Biochemist: The target is a putative acetyltransferase from Phycicoccus.

Target sequence: MSAVTVREVTSADIDALVEFDATLFADDAWPATTWWAELAERPRREYLVLEQDGALLAYGGVDHGGESADIMTVAVVREAQGRGHGAAMLDALEEAAGRRGATGALLEVRADNAPALALYERAGWRQLHVRRRYYQPGDVDALILGKTLLTGPAERGTTEAFGNNAGGGEGE

Starting minibinder: MVKVKGVNEKAVEILSKYDVEKITIDELVEIFEKEGYKALHPESDEDAEDPDLRFKLAKFEDEDGKKFLVLIRKGEAEVVELK

Predicted starting complex, target first:
């Protein structure tokens, strides 16, 4: 049994990410051109994967926009859900933001995404704002969550893993 | 089938003059720089053994500060407007 590792997304991952995203997010999934555009925004946009034995377990991204970082997406591959990988992915993104000097982080999440909300709450994220009727169709609110990033490694160990974009990727 | 697509008509016209499979990333940059664009963060893997993993990618900025992406892979070029 090999350890779960974190690595950067490369261009070789994009076709697989498009496929995973389509199965997880349907109408909110990022097409290939969005992934390529995000890759073109490195090093400001940083995308990571959680991997074990060559299999992708989770992926996510952060925009290193200054004092505050934005979590762009957090996703867990369907077969890997329910095993803490969402918390691990989120932890890696928070750590990456902190290493770049961010003192806070923000994300957007659908108000009807209960598993993601539970994940973020356990990880210490709190609601700051609501954007009413932000997601279409269905007029679903977007919740804007924030977290103060502490000196040192982001805490890990939240137990919920869920493969929904926290807000950024759903803005397709 | 058109091998070059996008809504940026000038960029599409420029690229349409070339066999996009045969130009290198350095040539792509040179082509657009001669047309007055500024290249940002060009990247490629043109030698990947699997042809489906080969790509050329660059962001360009015009004199008005408008940005677009040129992505060449799988025998096609796509011009994508950026915000």
């Amino acid at each position: 049994m090999s350890a779960v590792t974190v690595r950067e997304v490369t261009s070789a991952d994009i076709d697989a990410l498009v496929e995973f995203d389509a199965t997880l997010f349907a109408d909110d999934a990022w097409p290939a051109t969005t992934w390529w555009a995000e890759l073109a925004e490195r090093p400001r946009r940083e995308y990571l994967v959680l991997e074990q034995d060559g299999a992708l377990l989770a992926y996510g991204g952060v925009d290193h926009g200054g004092e505050s970082a934005d979590i762009m997406t957090v996703a867990v591959v369907r077969e890997a859900q329910g095993r803490g990988h969402g918390a691990a992915m989120l932890d890696a993104l928070e750590e990456a933001a902190g290493r770049r000097g961010a003192t806070g982080a923000l994300l957007e999440v659908r108000a009807d995404n209960a598993p993601a909300l539970a994940l973020y709450e356990r990880a210490g994220w709190r609601q700051l704002h609501v954007r009413r009727r932000y997601y279409q169709p269905g007029d679903v609110d977007a919740l804007i969550l924030g977290k103060t990033l502490l000196t040192g490694p982001a805490e890990r160990g939240t137990t919920e893993a869920f493969g929904n974009n926290a807000g950024g990727g759903e803005g397709e | 089938m058109v091998k070059v697509k996008g809504v940026n008509e000038k960029a599409v016209e420029i690229l349409s003059k070339y066999d996009v499979e045969k130009i290198t990333i350095d040539e792509l940059v040179e082509i657009f720089e001669k047309e007055g664009y500024k290249a940002l963060h060009p990247e490629s893997d043109e030698d990947a053994e699997d042809p489906d993993l080969r790509f050329k990618l660059a962001k360009f900025e015009d004199e008005d500060g408008k940005k677009f992406l040129v992505l060449i892979r799988k025998g096609e070029a796509e011009v994508v407007e950026l915000k």

Structural biologist: All structures and binding changes here are computed predictions, not laboratory measurements.

Biochemist: The first round is L69G, on the binder's fourth strand. The starting design has no reliable pose, so Leu69 has no assignable contacts. Is predicted binding worse or better?

Structural biologist: Worse. The variant has no reliable pose either, so contacts cannot explain the drop. The starting design remains the parent sequence.

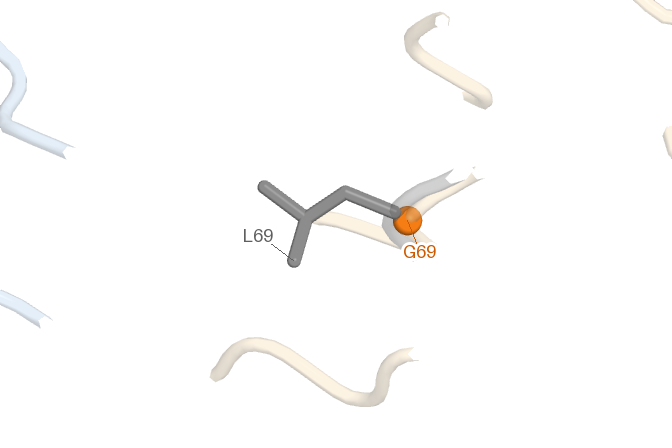
L69G, with the old binder laid onto the new pose, the old side chain gray and the new residue orange; target residues, blue in close-ups, are too distant to be drawn. These views use one predicted model apiece and draw its polar contacts as dashes; a bond that most other predictions lack is treated as absent in the text.

Biochemist: Next is V80I+E81P, on the fifth strand, again with no old contacts to go on. Is that bad news for binding?

Structural biologist: No, the prediction is good news, and both mutations are kept. The binder now has a defined pose, with Ile80 against target Thr33, while Pro81 makes no consistent contact. The larger isoleucine may fit that helix better, but the two mutations' effects cannot be separated.

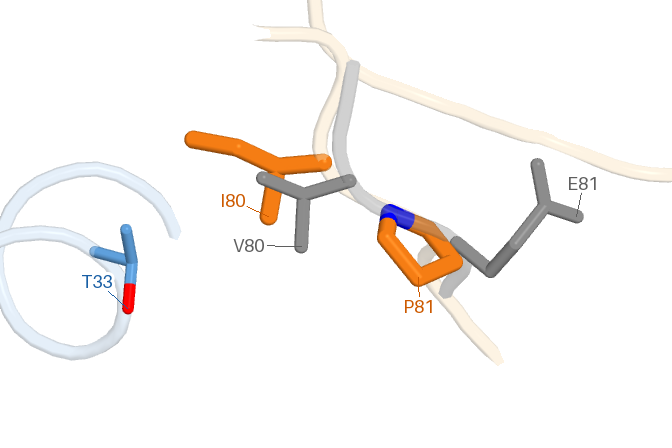
V80I+E81P, with target Thr33.

Biochemist: In the new parent sequence, His41 has no steady partner, and Phe55 rests on target Ser11 and Trp36. Would H41F+F55Y hurt the binder's grip?

Structural biologist: No, binding is predicted to hold about steady. Phe41 finds no partner either, and Tyr55 touches the same two residues, probably because it preserves the aromatic ring. The pair is not adopted.

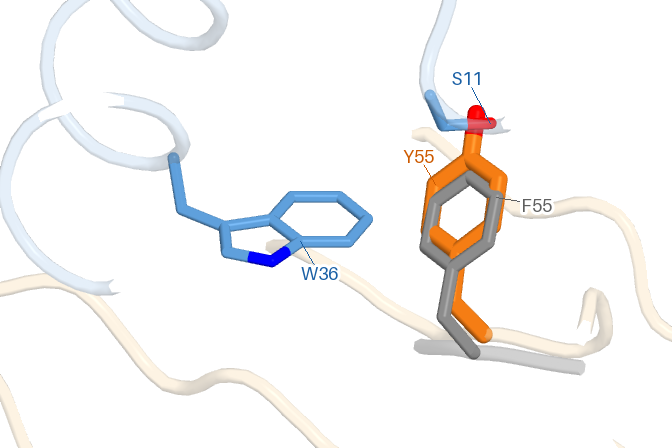
F55Y, with target Ser11 and Trp36.

Biochemist: Binder Leu57, on the third strand, lies against target Trp36. Does L57I lose or gain affinity?

Structural biologist: It loses predicted affinity and is dropped. The binder can no longer be placed with confidence. Isoleucine is just as large but branches nearer the backbone, so shape seems to matter here as well as hydrophobicity.

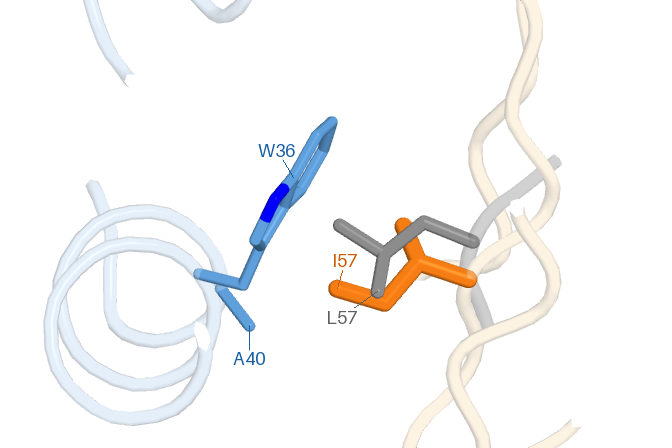
L57I, with target Trp36 and Ala40.

Biochemist: His41, on the binder's second strand, still lacks a steady contact. Is binding worse or better with H41F alone?

Structural biologist: Worse in the prediction, so the parent sequence stands. The pose becomes uncertain, leaving no contacts to explain why. Since H41F+F55Y is neutral, Tyr55 may offset a cost of Phe41 in this background.

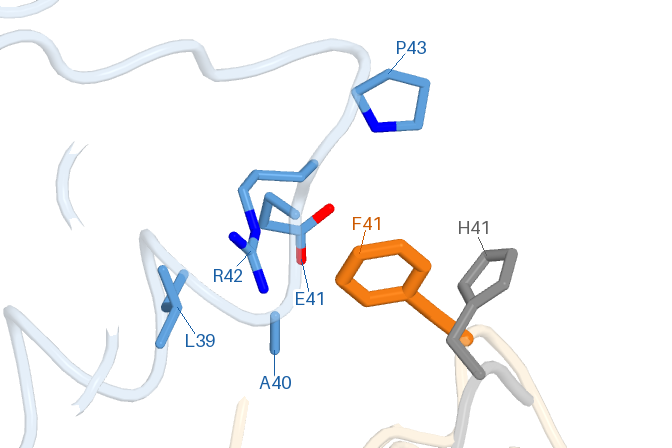
H41F, with target Leu39, Ala40, Glu41, Arg42 and Pro43.

Biochemist: Now comes P42I+F55Y+L69V+R73Y. Binder Pro42 has no regular partner, Phe55 touches target Ser11 and Trp36, and Leu69 touches target Ala37 and Ala40. Binder Arg73, on the fourth strand, forms a salt bridge with target Asp15 and leans on Trp36. Is this set bad news?

Structural biologist: No, it's good news for predicted binding, and all four enter the parent sequence. Tyr73 hydrogen-bonds to target Asp15 and still packs against Trp36, a double role that suits a ring tipped with a hydroxyl. Tyr55 keeps the old partners, Val69 retains only Ala40, and Ile42 has no steady contact. Binder His41 also now reaches target Ala40. No single mutation can be given the credit.

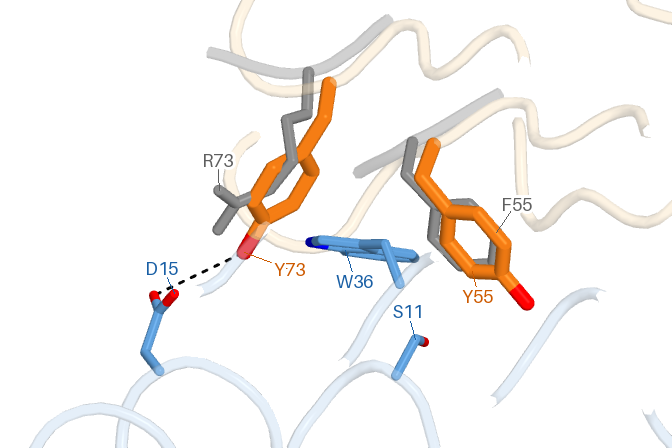
F55Y+R73Y, with target Ser11, Asp15 and Trp36.

Biochemist: Binder Lys59, on the third strand, makes a salt bridge with target Glu41. Would K59L weaken the grip?

Structural biologist: No, modelled binding stays about level, and Lys59 is retained. Leu59 only grazes target Ala40, while binder Leu82 settles against Glu41. Either the bridge contributes little or the new packing makes up for it.

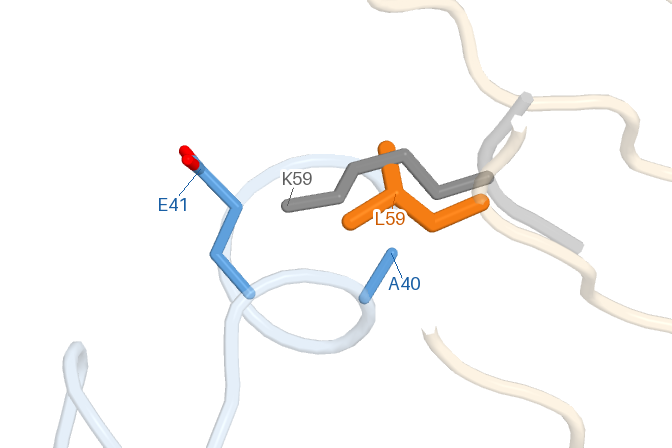
K59L, with target Ala40 and Glu41.

Biochemist: Among the binder's loop residues, Leu53 touches target Ala12, and Lys74 forms a salt bridge with target Asp15. Does L53N+K74G lose or gain affinity relative to the parent sequence?

Structural biologist: It loses a great deal of predicted affinity and is discarded. No dependable pose remains. Glycine removes the charge facing Asp15 and may loosen the loop, while asparagine makes a hydrophobic position polar. Either could be responsible.

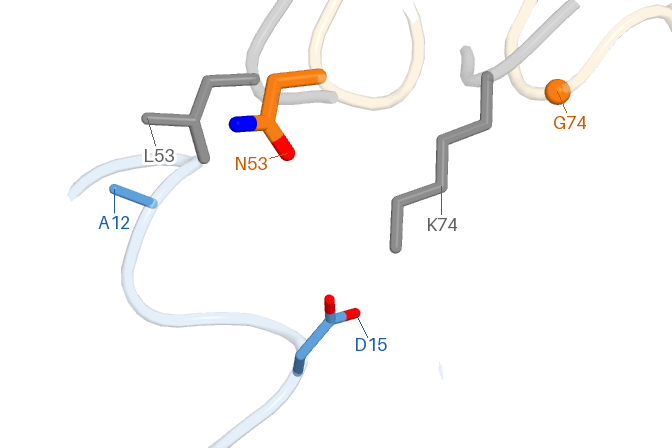
L53N+K74G, with target Ala12 and Asp15.

Biochemist: Leu82, near the binder's C-terminus, just brushes target Ala37 and Glu41. Is binding worse or better with L82R?

Structural biologist: Neither; the prediction is essentially unchanged, so leucine stays. Arg82 packs against both residues and forms salt bridges with target Glu38 and Glu41, but it also approaches target Arg45. That repulsion, or the cost of stripping water from the charges, may cancel the benefit.

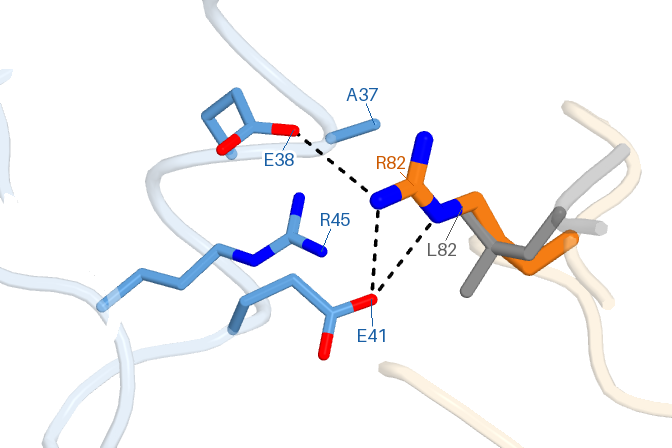
L82R, with target Ala37, Glu38, Glu41 and Arg45.

Biochemist: Binder Ile80 sits against target Thr33. Is I80T bad news for binding?

Structural biologist: Yes, very bad news in the prediction, and it is rejected. Thr80 has no lasting contact, and binder Leu53 loses target Ala12 too. Threonine is smaller and more polar, which suggests that this spot needs nonpolar bulk, perhaps to cover the methyl group of Thr33.

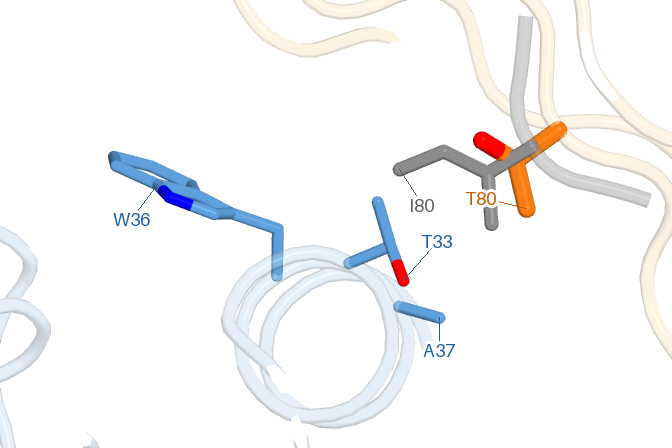
I80T, with target Thr33, Trp36 and Ala37.

Biochemist: The next round is H41R+L53V+L57V+L82F. Binder His41 touches target Ala40 and hydrogen-bonds to the backbone of Arg42. Leu53 meets target Ala12, Leu57 covers target Trp36, Leu39 and Ala40, and Leu82 skims target Ala37 and Glu41. Would the combination hurt?

Structural biologist: Yes, it is expected to weaken binding greatly, and none of it is kept. There is no trustworthy pose to inspect. Val57 is a suspect, since it branches near the backbone like the unfavorable Ile57, but this round cannot isolate it.

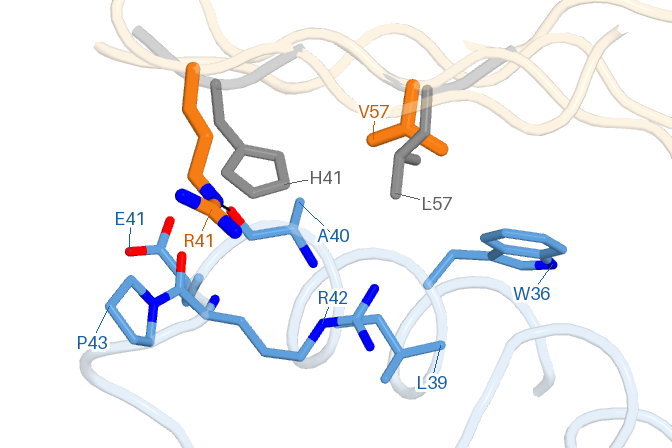
H41R+L57V, with target Trp36 and Leu39 through Pro43.

Biochemist: H41F comes up again, now replacing a histidine that contacts target Ala40 and the Arg42 backbone. Is affinity lost or gained?

Structural biologist: Predicted affinity is gained, and Phe41 joins the parent sequence. Its ring lies against target Ala40 and Arg42, although the hydrogen bond is gone, as is binder Leu53's contact with Ala12. The same mutation is harmful before P42I+F55Y+L69V+R73Y, so those changes plausibly bring this position to where a larger, nonpolar ring can pack.

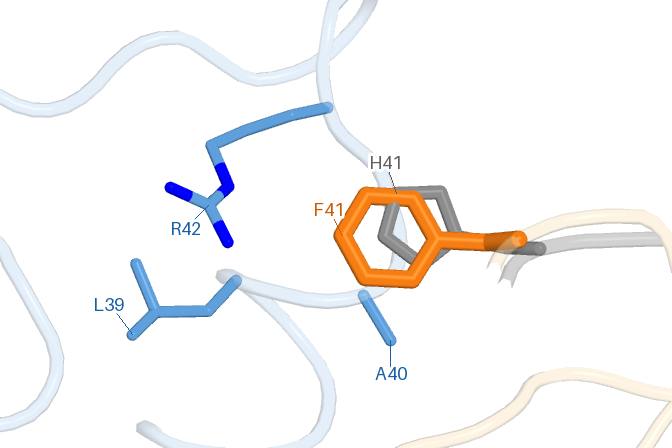
H41F, with target Leu39, Ala40 and Arg42.

Biochemist: Binder Tyr55, on the third strand, rests on target Ser11 and Trp36. Is binding worse or better with Y55L?

Structural biologist: Far worse by prediction, so tyrosine stays. The variant has no convincing placement. Phenylalanine and tyrosine both make those contacts, so a broad, flat ring probably spans the two residues in a way leucine cannot.

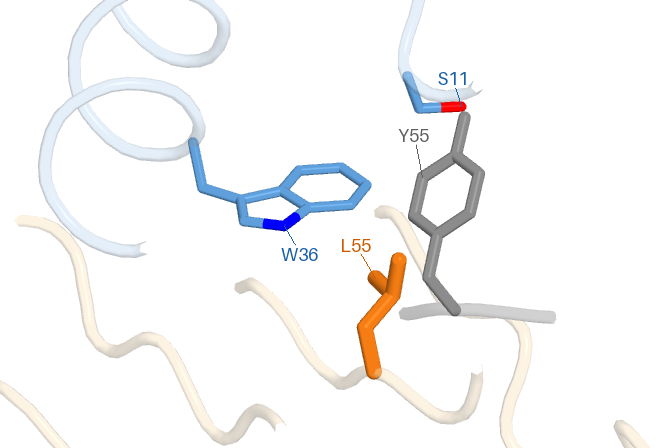
Y55L, with target Ser11 and Trp36.

Biochemist: Binder Phe41 touches target Ala40 and Arg42, and Lys74 pairs with target Asp15. Would F41Y+K74E hurt the grip?

Structural biologist: Yes, computed binding falls sharply, and the pair is dropped. Tyr41 keeps the packing and adds a hydrogen bond to Arg42, but Glu74 puts a negative charge beside Asp15. Trading attraction for repulsion is the likelier cause, though neither mutation appears alone.

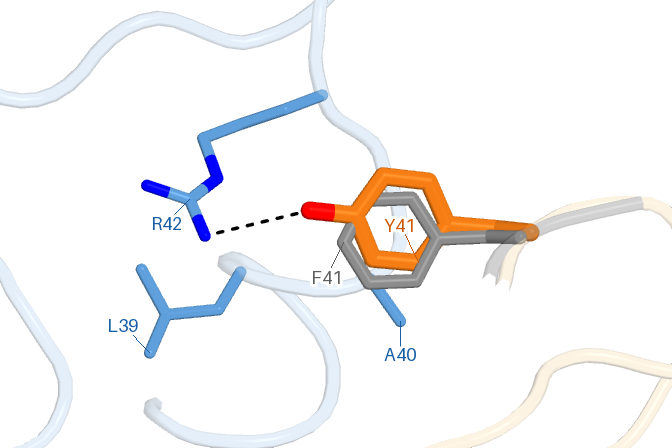
F41Y, with target Leu39, Ala40 and Arg42.

Biochemist: Binder Glu78, on the fifth strand, makes only glancing contact with target Thr33. Is E78T bad news?

Structural biologist: No, it's good news for predicted binding, and it is kept. Thr78 touches Thr33 just as lightly, so the contacts don't explain the gain. Threonine's preference for strands might steady the sheet.

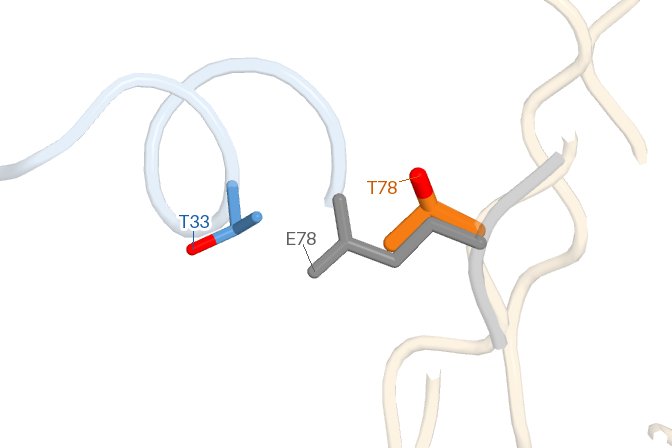
E78T, with target Thr33.

Biochemist: Which design comes out best overall?

Structural biologist: The one carrying H41F+P42I+F55Y+L69V+R73Y+E78T+V80I+E81P. It has a confidently modelled interface and is predicted to bind far better than the start.

Its sequence: MVKVKGVNEKAVEILSKYDVEKITIDELVEIFEKEGYKALFIESDEDAEDPDLRYKLAKFEDEDGKKFVVLIYKGEATVIPLK

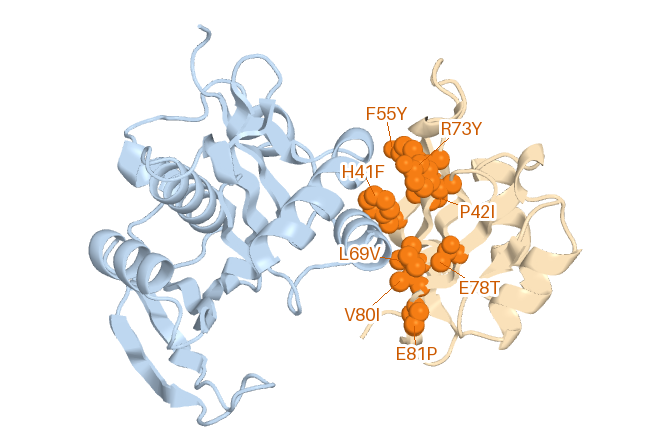
The whole final complex, with the target pale blue, the binder pale orange and side chains that differ from the start as orange spheres.

Biochemist: So what does this target want from a binder?

Structural biologist: The predictions favor a sheet that lays aromatic and aliphatic side chains over the target's helical surface around Trp36 and Ala40. Binder Tyr55, Leu57, Leu71 and Tyr73 gather around Trp36, while Phe41, Leu57 and Val69 cover Ala40. The clearest preferences are an aromatic ring at 55, leucine at 57 and isoleucine at 80, against target Thr33. Phenylalanine at 41 helps too, apparently only once the surrounding interface supports it.

On the polar side, they favor a hydrogen-bond donor at binder 73 and a positive charge at 74, both facing target Asp15, though that evidence comes from combined mutations. Binder Glu43 forms a salt bridge with target Arg42, and binder Lys59 with target Glu41, but Lys59 seems replaceable, and Glu43, like Leu71, is never varied.

The predictions argue against branching near the backbone at 57, losing the ring at 55, a small polar residue at 80 and, probably, glycine or an acid at 74. Extra salt bridges from position 82, close to target Arg45, bring no predicted gain.